The starting design is an antibody Fv set against a nucleotidyltransferase domain-containing protein from Myxococcia. All structures and outcomes here are computed predictions, with no assay behind them.

Starting design: VH: QVQLPESGPRLVKPSETLSLTCSVSGESISSSRRLWTWIRQHPGKGLEWIGNIDHSGSTNYSPSLKTRLTISIDTSKNQFYLRLNSATAADTAVYYCARGSTLASGLGPVFLGIDVWGQGTTVTVSS VL: DIVMTQSPLSLPVTPGEPASISCRSSQSLADSLGGNSLDWYLQKPGQSPQLLIYLAFLRASGVPDRFSGSGSGTYFTLKISRVEAEDVGVYYCMQSVQAPHTFGQGTKVEIK

Target: MTERQIRKAIAKVLAGFSAELRGVRVVLFGSRARGTARPRSDYDLGLLGSGRLDARLLFDIRDALERLPTLARFDVVDLGRSDEQFRSRVLEHAEVIFHA

Backbone model:
């Protein structure tokens, strides 16, 4: 799959979680967002929701993404609960890729 | 460490132009993820947003000041500026330059707050 | 312009106790992405304002976890779980969903 195809597939997977992602922004961060990614670089996804997101939700999203027909790997992070300094650094180069 | 000292004359006569400089250090003013912002605070009062400018020179102005207001940017000096024409006593305030930050989005930028502030400079408009 | 209205305007507190400040907007602060572009700032006596909370609930870097933000649409709350002496000053909410960006009137928090 090309990066464009993978990005479309990510959005389609996330749409399947629309009810759980109500009021949550999903950002792409890391090398894919900075434009410095190599072909095998991870897709780092951050969730910006109010309050605490269910750990099962994060696991289910990652599990669904890992089933895509690609060798790319996926991380899913609850940025709302992350260390504030880490979140600030991440958001310097992040891009919103999904909202419900 | 990003710092935003304000500079300029502290006393301005009525009808003259209030002119301030913000010198940005610790970061290039050319980043597309920033809105370089002017905010003021009248004596004993709250905060008033004046306007902002991005790296390309695109501005947004407070409508109440727009007819007298110019915000400009000089990327070669790493500075941005405030000019407020036809000053009156009502323009007496502490003026802050500040850095607003944005998150990219396909539907336009998302604002992440004003995360760095200058120390403020008091400008008095008086005869 | 979006009018921001804070309550209370003066908040005397006892150290160690919780405090709460509300902010109402004249129209929804939900942006095109469903998030709320509402910030909280603290101006300590004799200092410049500092960012506490952005996007209604995210703490800025270096802000203690006793500060939390909540709310959506037109009604927002800043809470301090246990007030400390260093928390005195004037608190402002601000909307950044549209220009002109507008602040609330401020809430003065002081030790009683």
């Amino acid at each position: 799959m090309t990066e464009r195809q993978i990005r479309k597939a990510i959005a389609k997977v996330l749409a399947g979680f629309s009810a759980e992602l109500r009021g949550v922004r999903v950002v792409l961060f890391g090398s894919r967002a900075r434009g410095t990614a190599r072909p095998r670089s991870d897709y780092d996804l951050g969730l910006l929701g109010s309050g605490r997101l269910d750990a099962r939700l994060l696991f289910d999203i990652r599990d669904a993404l890992e089933r895509l027909p690609t060798l790319a790997r996926f991380d899913v992070v609850d940025l709302g609960r992350s260390d504030e300094q880490f979140r600030s650094r991440v958001l310097e180069h992040a891009e919103v890729i999904f909202h419900a | 460490q990003v710092q935003l000292p304000e500079s300029g004359p502290r006393l301005v006569k009525p009808s003259e132009t209030l002119s301030l400089t913000c010198s940005v250090s610790g970061e290039s003013i050319s980043s597309s993820r920033r809105l370089w912002t002017w905010i003021r605070q009248h004596p004993g009062k709250g905060l008033e947003w004046i306007g902002n400018i991005d790296h390309s020179g695109s501005t947004n102005y407070s409508p109440s000041l727009k007819t007298r207001l110019t915000i400009s940017i000089d990327t070669s000096k790493n500075q941005f500026y405030l000019r407020l024409n036809s000053a009156t006593a009502a323009d007496t305030a502490v003026y802050y330059c500040a850095r607003g930050s944005t998150l990219a989005s396909g539907l336009g930028p998302v604002f992440l707050g004003i995360d760095v502030w200058g120390q403020g400079t008091t400008v008095t408009v008086s005869s | 312009d979006i009018v921001m209205t804070q309550s209370p305007l003066s908040l005397p507190v006892t150290p160690g106790e919780p405090a709460s400040i509300s902010c109402r907007s004249s129209q929804s602060l939900a942006d095109s992405l469903g998030g709320n572009s509402l910030d909280w700032y603290l101006q300590k006596p004799g200092q410049s304002p500092q960012l506490l909370i952005y996007l209604a609930f995210l703490r800025a870097s270096g802000v203690p976890d006793r500060f939390s933000g909540s709310g959506s649409g037109t009604y927002f709350t800043l809470k301090i779980s246990r007030v400390e002496a260093e928390d005195v000053g004037v608190y402002y909410c601000m909307q950044s969903v549209q220009a002109p960006h507008t602040f609330g009137q401020g809430t003065k928090v002081e030790i009683k």

Binder residues are marked HC (heavy chain) or LC (light chain), and unmarked numbered residues belong to the target. Numbering runs sequentially along each chain.

The first HC loop brings arginines to a target helix around Glu92 and His93. The third HC loop lies against Leu91 and the strand holding Val96. The first LC loop meets Arg25 and His99, while the second reaches Glu84 and Arg87. Each variant is built on the best design so far, the baseline, and compared with it.

HC Arg33 rests against His93 and hydrogen-bonds to the backbone of Glu92, His93 and Ala94. What does swapping HC Arg33 to Gly do? Predicted affinity decreases. Glycine makes no lasting contact, and HC Leu112 also loses touch with Leu91. Backbone carbonyls near a helix end are natural partners for arginine, so the swap probably removes an anchor.

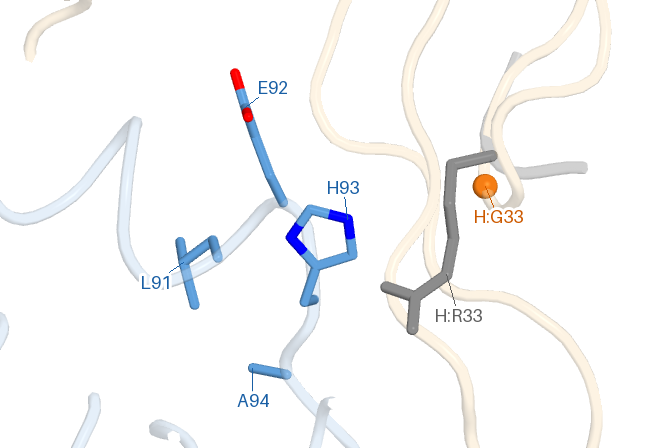
HC Arg33 to Gly beside Leu91, Glu92, His93 and Ala94, with the old side chain gray, the new residue orange and target residues blue. Only one of the repeated predictions is pictured each time, with dashes for its possible hydrogen bonds; the text counts only contacts that most of the models share.

HC Leu103 nestles among Leu91, Ala94 and Val96. How does the design respond to HC Leu103 to Pro? The modelled interface deteriorates sharply, and the binder can no longer be placed with confidence. Proline offers less hydrophobic reach and restricts the backbone, and either could be responsible.

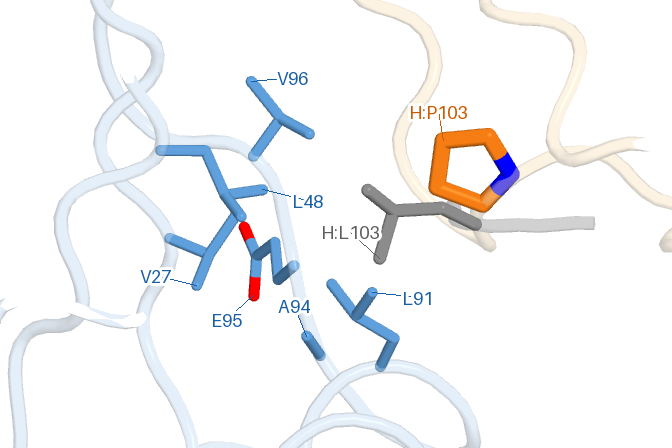
HC Leu103 to Pro, with target residues including Leu91, Ala94 and Val96.

LC Arg59 lies against Glu84 and forms a salt bridge with it, while its backbone hydrogen-bonds to Arg87. What follows from LC Arg59 to Tyr? This variant is a far poorer predicted binder. No reliable pose emerges to inspect, but neutral tyrosine cannot keep the salt bridge, and its rigid ring may fit badly.

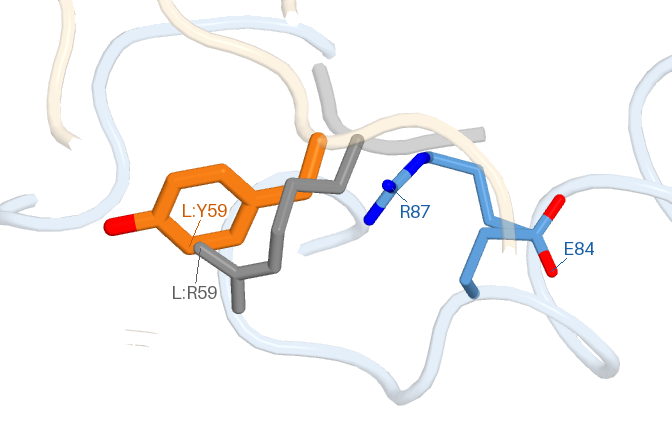
LC Arg59 to Tyr beside Glu84 and Arg87.

What if HC Leu103 to Ile, HC Leu107 to His and LC Arg59 to Met come together? The first and last positions supply the hydrophobic contact and salt bridge just described, while HC Leu107 only grazes His99. Predicted affinity is lower. HC Ile103 keeps Leu91 and Val96 but loses Ala94, and LC Met59 retains only the backbone bond to Arg87. HC Arg33 loses its bonds to His93 and Ala94, and LC Leu33 leaves Val96. These losses seem to outweigh new contacts from HC His107 to His99, LC Ser61 to Glu84 and HC Val110 to Arg25, though no single swap can be blamed.

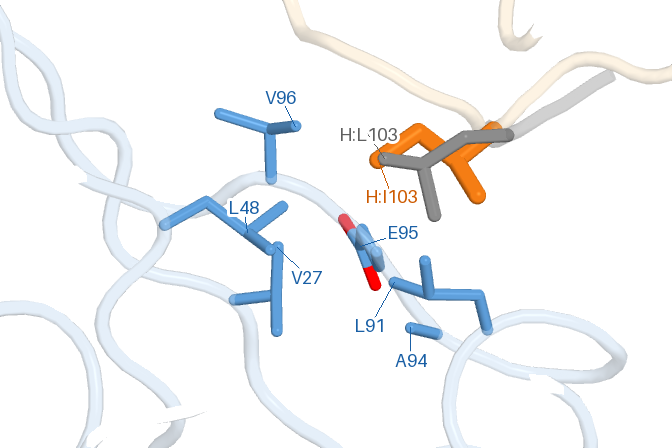
HC Leu103 to Ile, with target residues including Leu91, Ala94 and Val96.

How does HC Arg33 to Tyr fare, where arginine bonds to the backbone from Glu92 to Ala94? The swap is predicted to weaken binding. The ring leans on Glu92 and His93 but makes none of those hydrogen bonds, suggesting that filling the space is not enough.

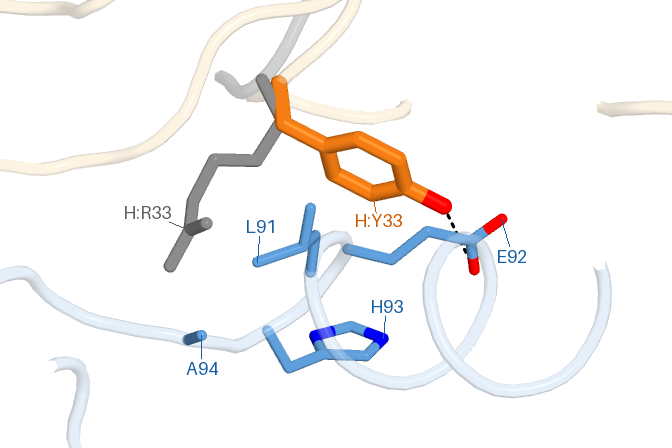
HC Arg33 to Tyr beside Glu92, His93 and Ala94.

LC Gly35 just brushes Arg25. What comes of LC Gly35 to Tyr? Predicted affinity decreases. Tyrosine presses against Arg25 and Leu48 and hydrogen-bonds to the Leu48 backbone, while LC Leu33 loses Val96. The added contacts do not explain the result; perhaps the loop needs glycine's small size or backbone freedom.

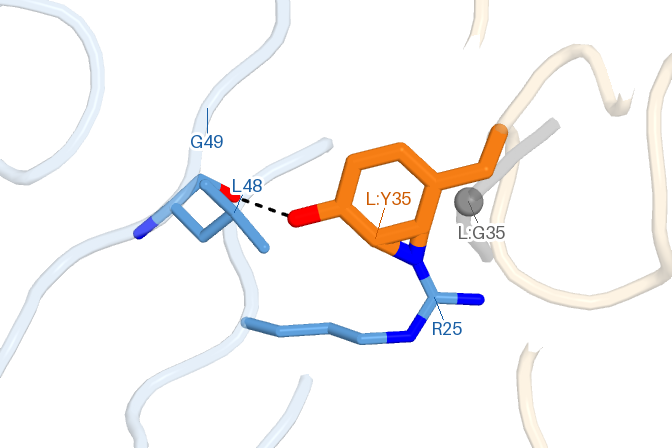
LC Gly35 to Tyr near Arg25, Leu48 and Gly49.

HC Ser101 has no regular partner on the target. What does HC Ser101 to Arg change? Predicted affinity increases, and this variant becomes the baseline. The arginine forms a salt bridge with Glu92 and hydrogen-bonds to the side chain and backbone of Ser88, while HC Arg33 now also rests on Glu92. The longer side chain probably carries a complementary charge across a gap that serine cannot span.

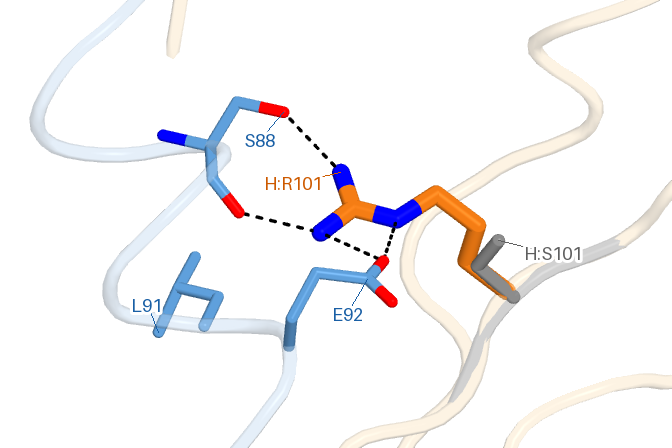
HC Ser101 to Arg beside Ser88, Leu91 and Glu92.

In this baseline, HC Ala104 touches Glu95 and shares a backbone hydrogen bond with Val96. What is the effect of HC Ala104 to Pro? The modelled interface improves, and the swap is carried forward. Both contacts survive, and HC Arg33 gains a bond to the Leu91 backbone. Proline can still accept a hydrogen bond through its carbonyl, and its ring may hold the loop in a shape suited to the strand.

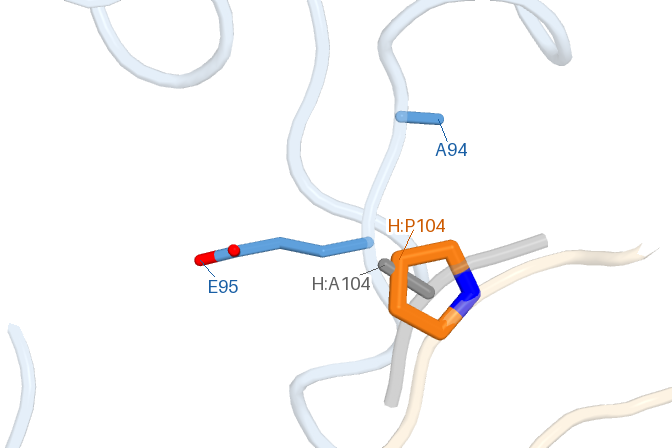
HC Ala104 to Pro beside Ala94 and Glu95.

LC Leu33 now sits against Arg25 and His99. Where does LC Leu33 to Thr leave the design? Predicted affinity is about the same, so the baseline stands. Threonine keeps both contacts and adds a hydrogen bond to Arg25, which may only offset the smaller hydrophobic surface.

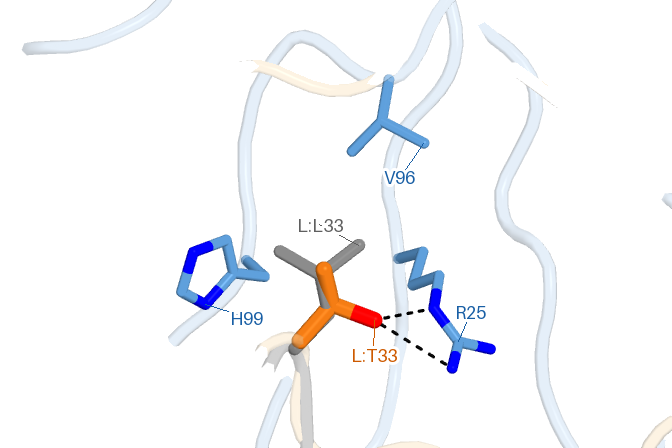
LC Leu33 to Thr near Arg25, Val96 and His99.

HC Arg33 now bonds to the backbone from Leu91 through Ala94, LC Ser32 skims His99, and LC Ser37 has no consistent contact. What happens with HC Arg33 to Gly, LC Ser32 to Leu and LC Ser37 to Gln combined? The result is a poorer predicted binder. HC Gly33 loses the arginine's contacts, and HC Arg101 loses its bonds to Ser88. LC Leu32 and LC Gln37 merely graze His99 and Arg25, respectively. The loss echoes the earlier glycine variant, but the three swaps cannot be separated here.

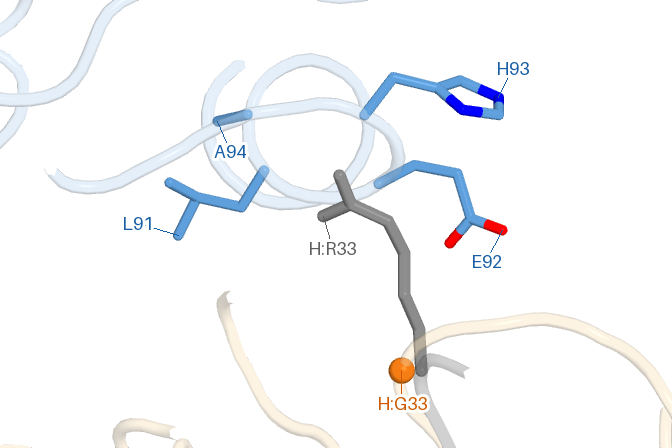
HC Arg33 to Gly beside the target stretch from Leu91 to Ala94.

HC Ser31, in the first HC loop, makes no lasting contact with the target. What does HC Ser31 to Lys bring? Predicted affinity hardly moves, and the baseline is kept. Lysine forms a salt bridge with Glu92, but that glutamate already pairs with HC Arg34 and HC Arg101, so another positive charge may have little to add.

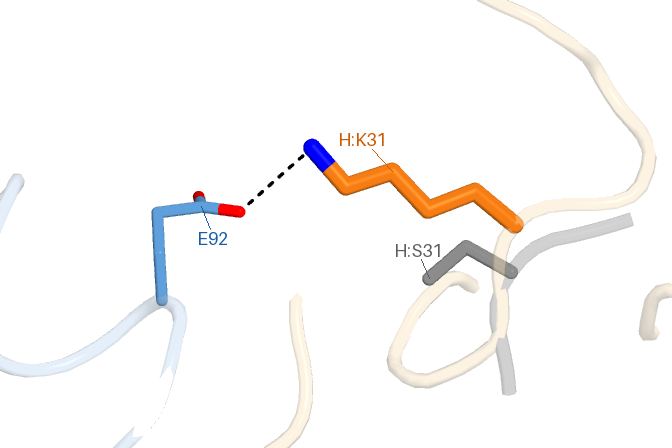
HC Ser31 to Lys beside Glu92.

What about HC Arg33 to Ala, at the position bonded to the backbone from Leu91 through Ala94? Predicted affinity is lower. Alanine makes only glancing contact with Glu92, presumably because it lacks arginine's reach and hydrogen-bond donors.

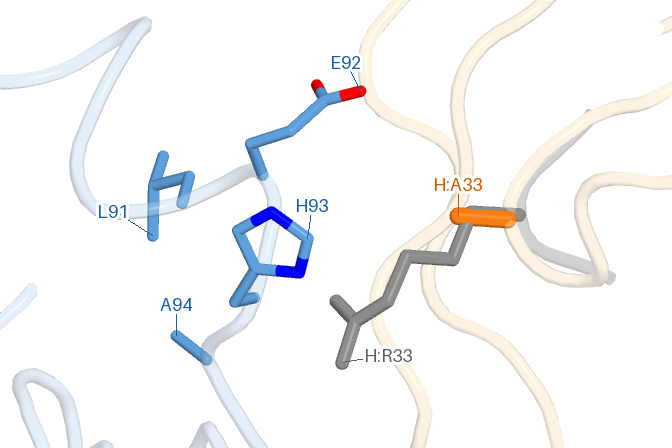
HC Arg33 to Ala beside Leu91, Glu92, His93 and Ala94.

HC Thr59, in the second HC loop, has no regular target partner. How does HC Thr59 to Ser turn out? Predicted affinity is essentially unchanged, and the swap is not retained. Serine finds no partner either, as might be expected of a conservative change away from the interface.

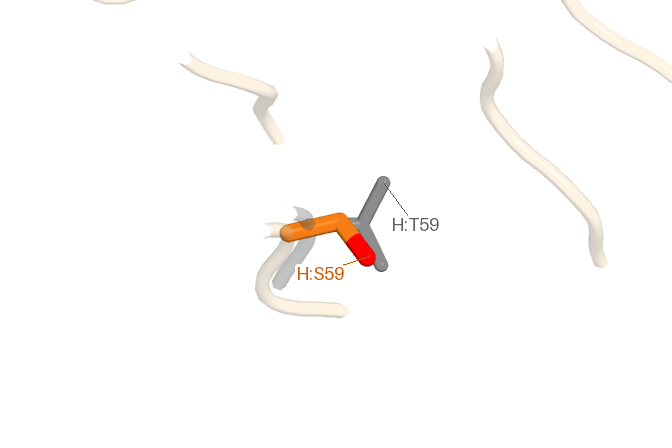
HC Thr59 to Ser, with no target residue close enough to be drawn.

How does HC Arg33 to Ser play out, with a hydroxyl where arginine bonds to the helix end? The modelled interface deteriorates. Serine only skims Glu92, and LC Tyr54 loses contact with Leu91. A hydroxyl can donate a hydrogen bond, but this side chain appears too short to deliver it.

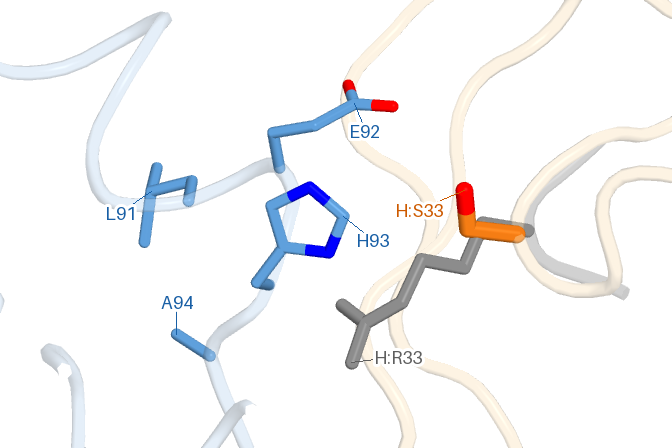
HC Arg33 to Ser beside Leu91, Glu92, His93 and Ala94.

HC Ser105, in the third HC loop, lies against Val96. What results from HC Ser105 to Met? The swap is predicted to weaken binding. Methionine still touches Val96, but HC Pro104 loses Glu95 and HC Leu107 loses its close contact with His99. The extra bulk may nudge the neighboring residues off the target.

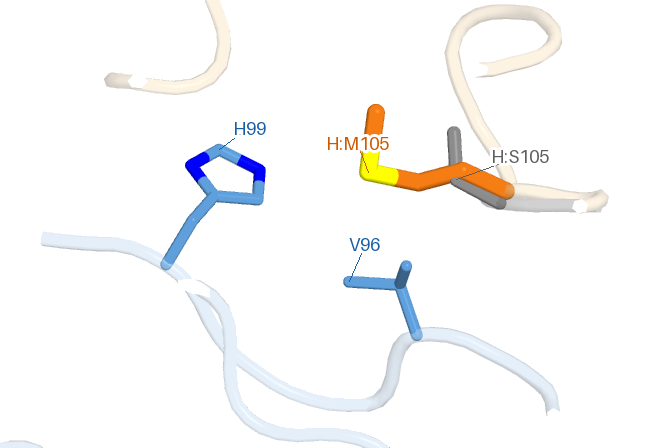
HC Ser105 to Met near Val96 and His99.

HC Arg101 hydrogen-bonds to Ser88 and pairs with Glu92. How does HC Arg101 to His compare? Predicted affinity decreases. Histidine rests on Leu91 and Glu92 and bonds to the Leu91 backbone, but the salt bridge and the Ser88 bonds are gone. HC Asp115 also comes close to Glu92, and a shorter, mostly neutral histidine probably does little to offset their repulsion.

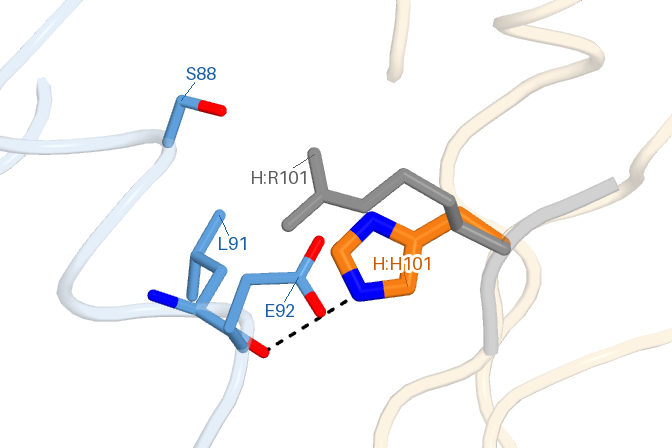
HC Arg101 to His beside Ser88, Leu91 and Glu92.

What does LC Leu33 to Gln do, where leucine meets Arg25 and His99? Predicted affinity stays about level, and the baseline holds. Glutamine keeps His99 but leaves Arg25, suggesting that this position does not depend on a hydrophobic side chain.

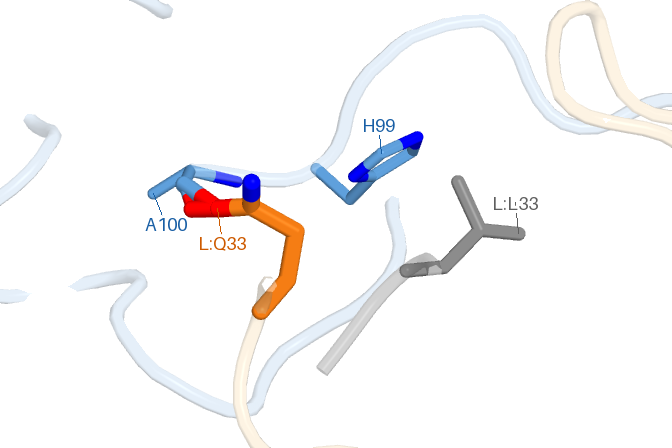
LC Leu33 to Gln near His99 and Ala100, with the old binder laid onto the new pose.

HC Leu107 rests on His99, LC Ala30 has no consistent contact, and LC Leu33 touches Arg25 and His99. What comes of combining HC Leu107 to Val, LC Ala30 to Ile and LC Leu33 to Thr? Predicted affinity is higher, and all three swaps enter the baseline. LC Thr33 keeps both contacts and hydrogen-bonds to Arg25, as the backbone of LC Gly35 now does too. HC Val107 only brushes His99, and LC Ile30 has no regular partner. The first LC loop may settle better around Arg25. Threonine alone made little difference, so the gain seems to need at least one of the other swaps.

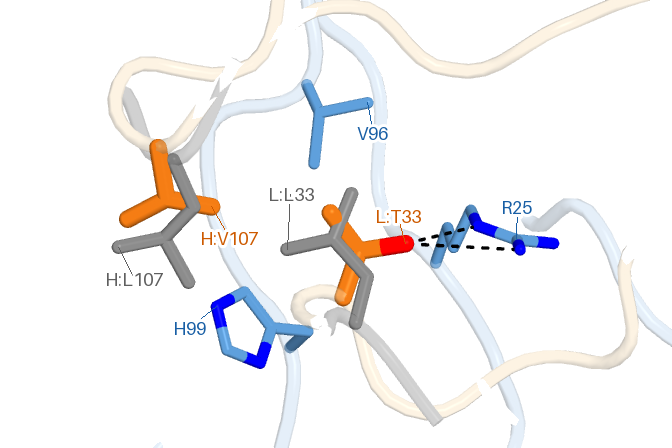
LC Leu33 to Thr and HC Leu107 to Val near Arg25, Val96 and His99.

This variant is the best overall and a far better predicted binder than the starting design, with a confidently modelled interface. It carries HC Ser101 to Arg, HC Ala104 to Pro, HC Leu107 to Val, LC Ala30 to Ile and LC Leu33 to Thr.

Final design: VH: QVQLPESGPRLVKPSETLSLTCSVSGESISSSRRLWTWIRQHPGKGLEWIGNIDHSGSTNYSPSLKTRLTISIDTSKNQFYLRLNSATAADTAVYYCARGRTLPSGVGPVFLGIDVWGQGTTVTVSS VL: DIVMTQSPLSLPVTPGEPASISCRSSQSLIDSTGGNSLDWYLQKPGQSPQLLIYLAFLRASGVPDRFSGSGSGTYFTLKISRVEAEDVGVYYCMQSVQAPHTFGQGTKVEIK

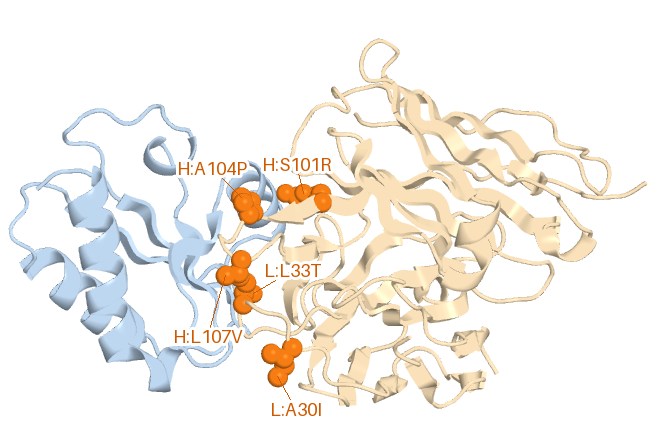
The whole final complex, with the target pale blue, the binder pale orange and the side chains that differ from the start as orange spheres.

The predictions favor long, positively charged side chains along the target's helical stretch: HC Arg33 for the backbone from Leu91 to Ala94, HC Arg101 for Ser88 and Glu92, and LC Arg59 for Glu84. They also favor a hydrophobic leucine at HC position 103, tucked among Leu91, Ala94 and Val96, followed by a rigid HC Pro104 and a small HC Ser105 along the strand. Around Arg25, the favored design offers polar partners in LC Asp31, LC Thr33 and the LC Gly35 backbone, though LC position 33 also tolerates leucine or glutamine.

The same predictions argue against small or aromatic replacements for HC Arg33, histidine in place of HC Arg101, and bulk at HC Ser105 or LC Gly35, and most strongly against proline in place of HC Leu103 or tyrosine in place of LC Arg59. An extra contact is no guarantee of a gain: Glu92 is predicted to reward a well-placed arginine, but a further lysine beside it adds little.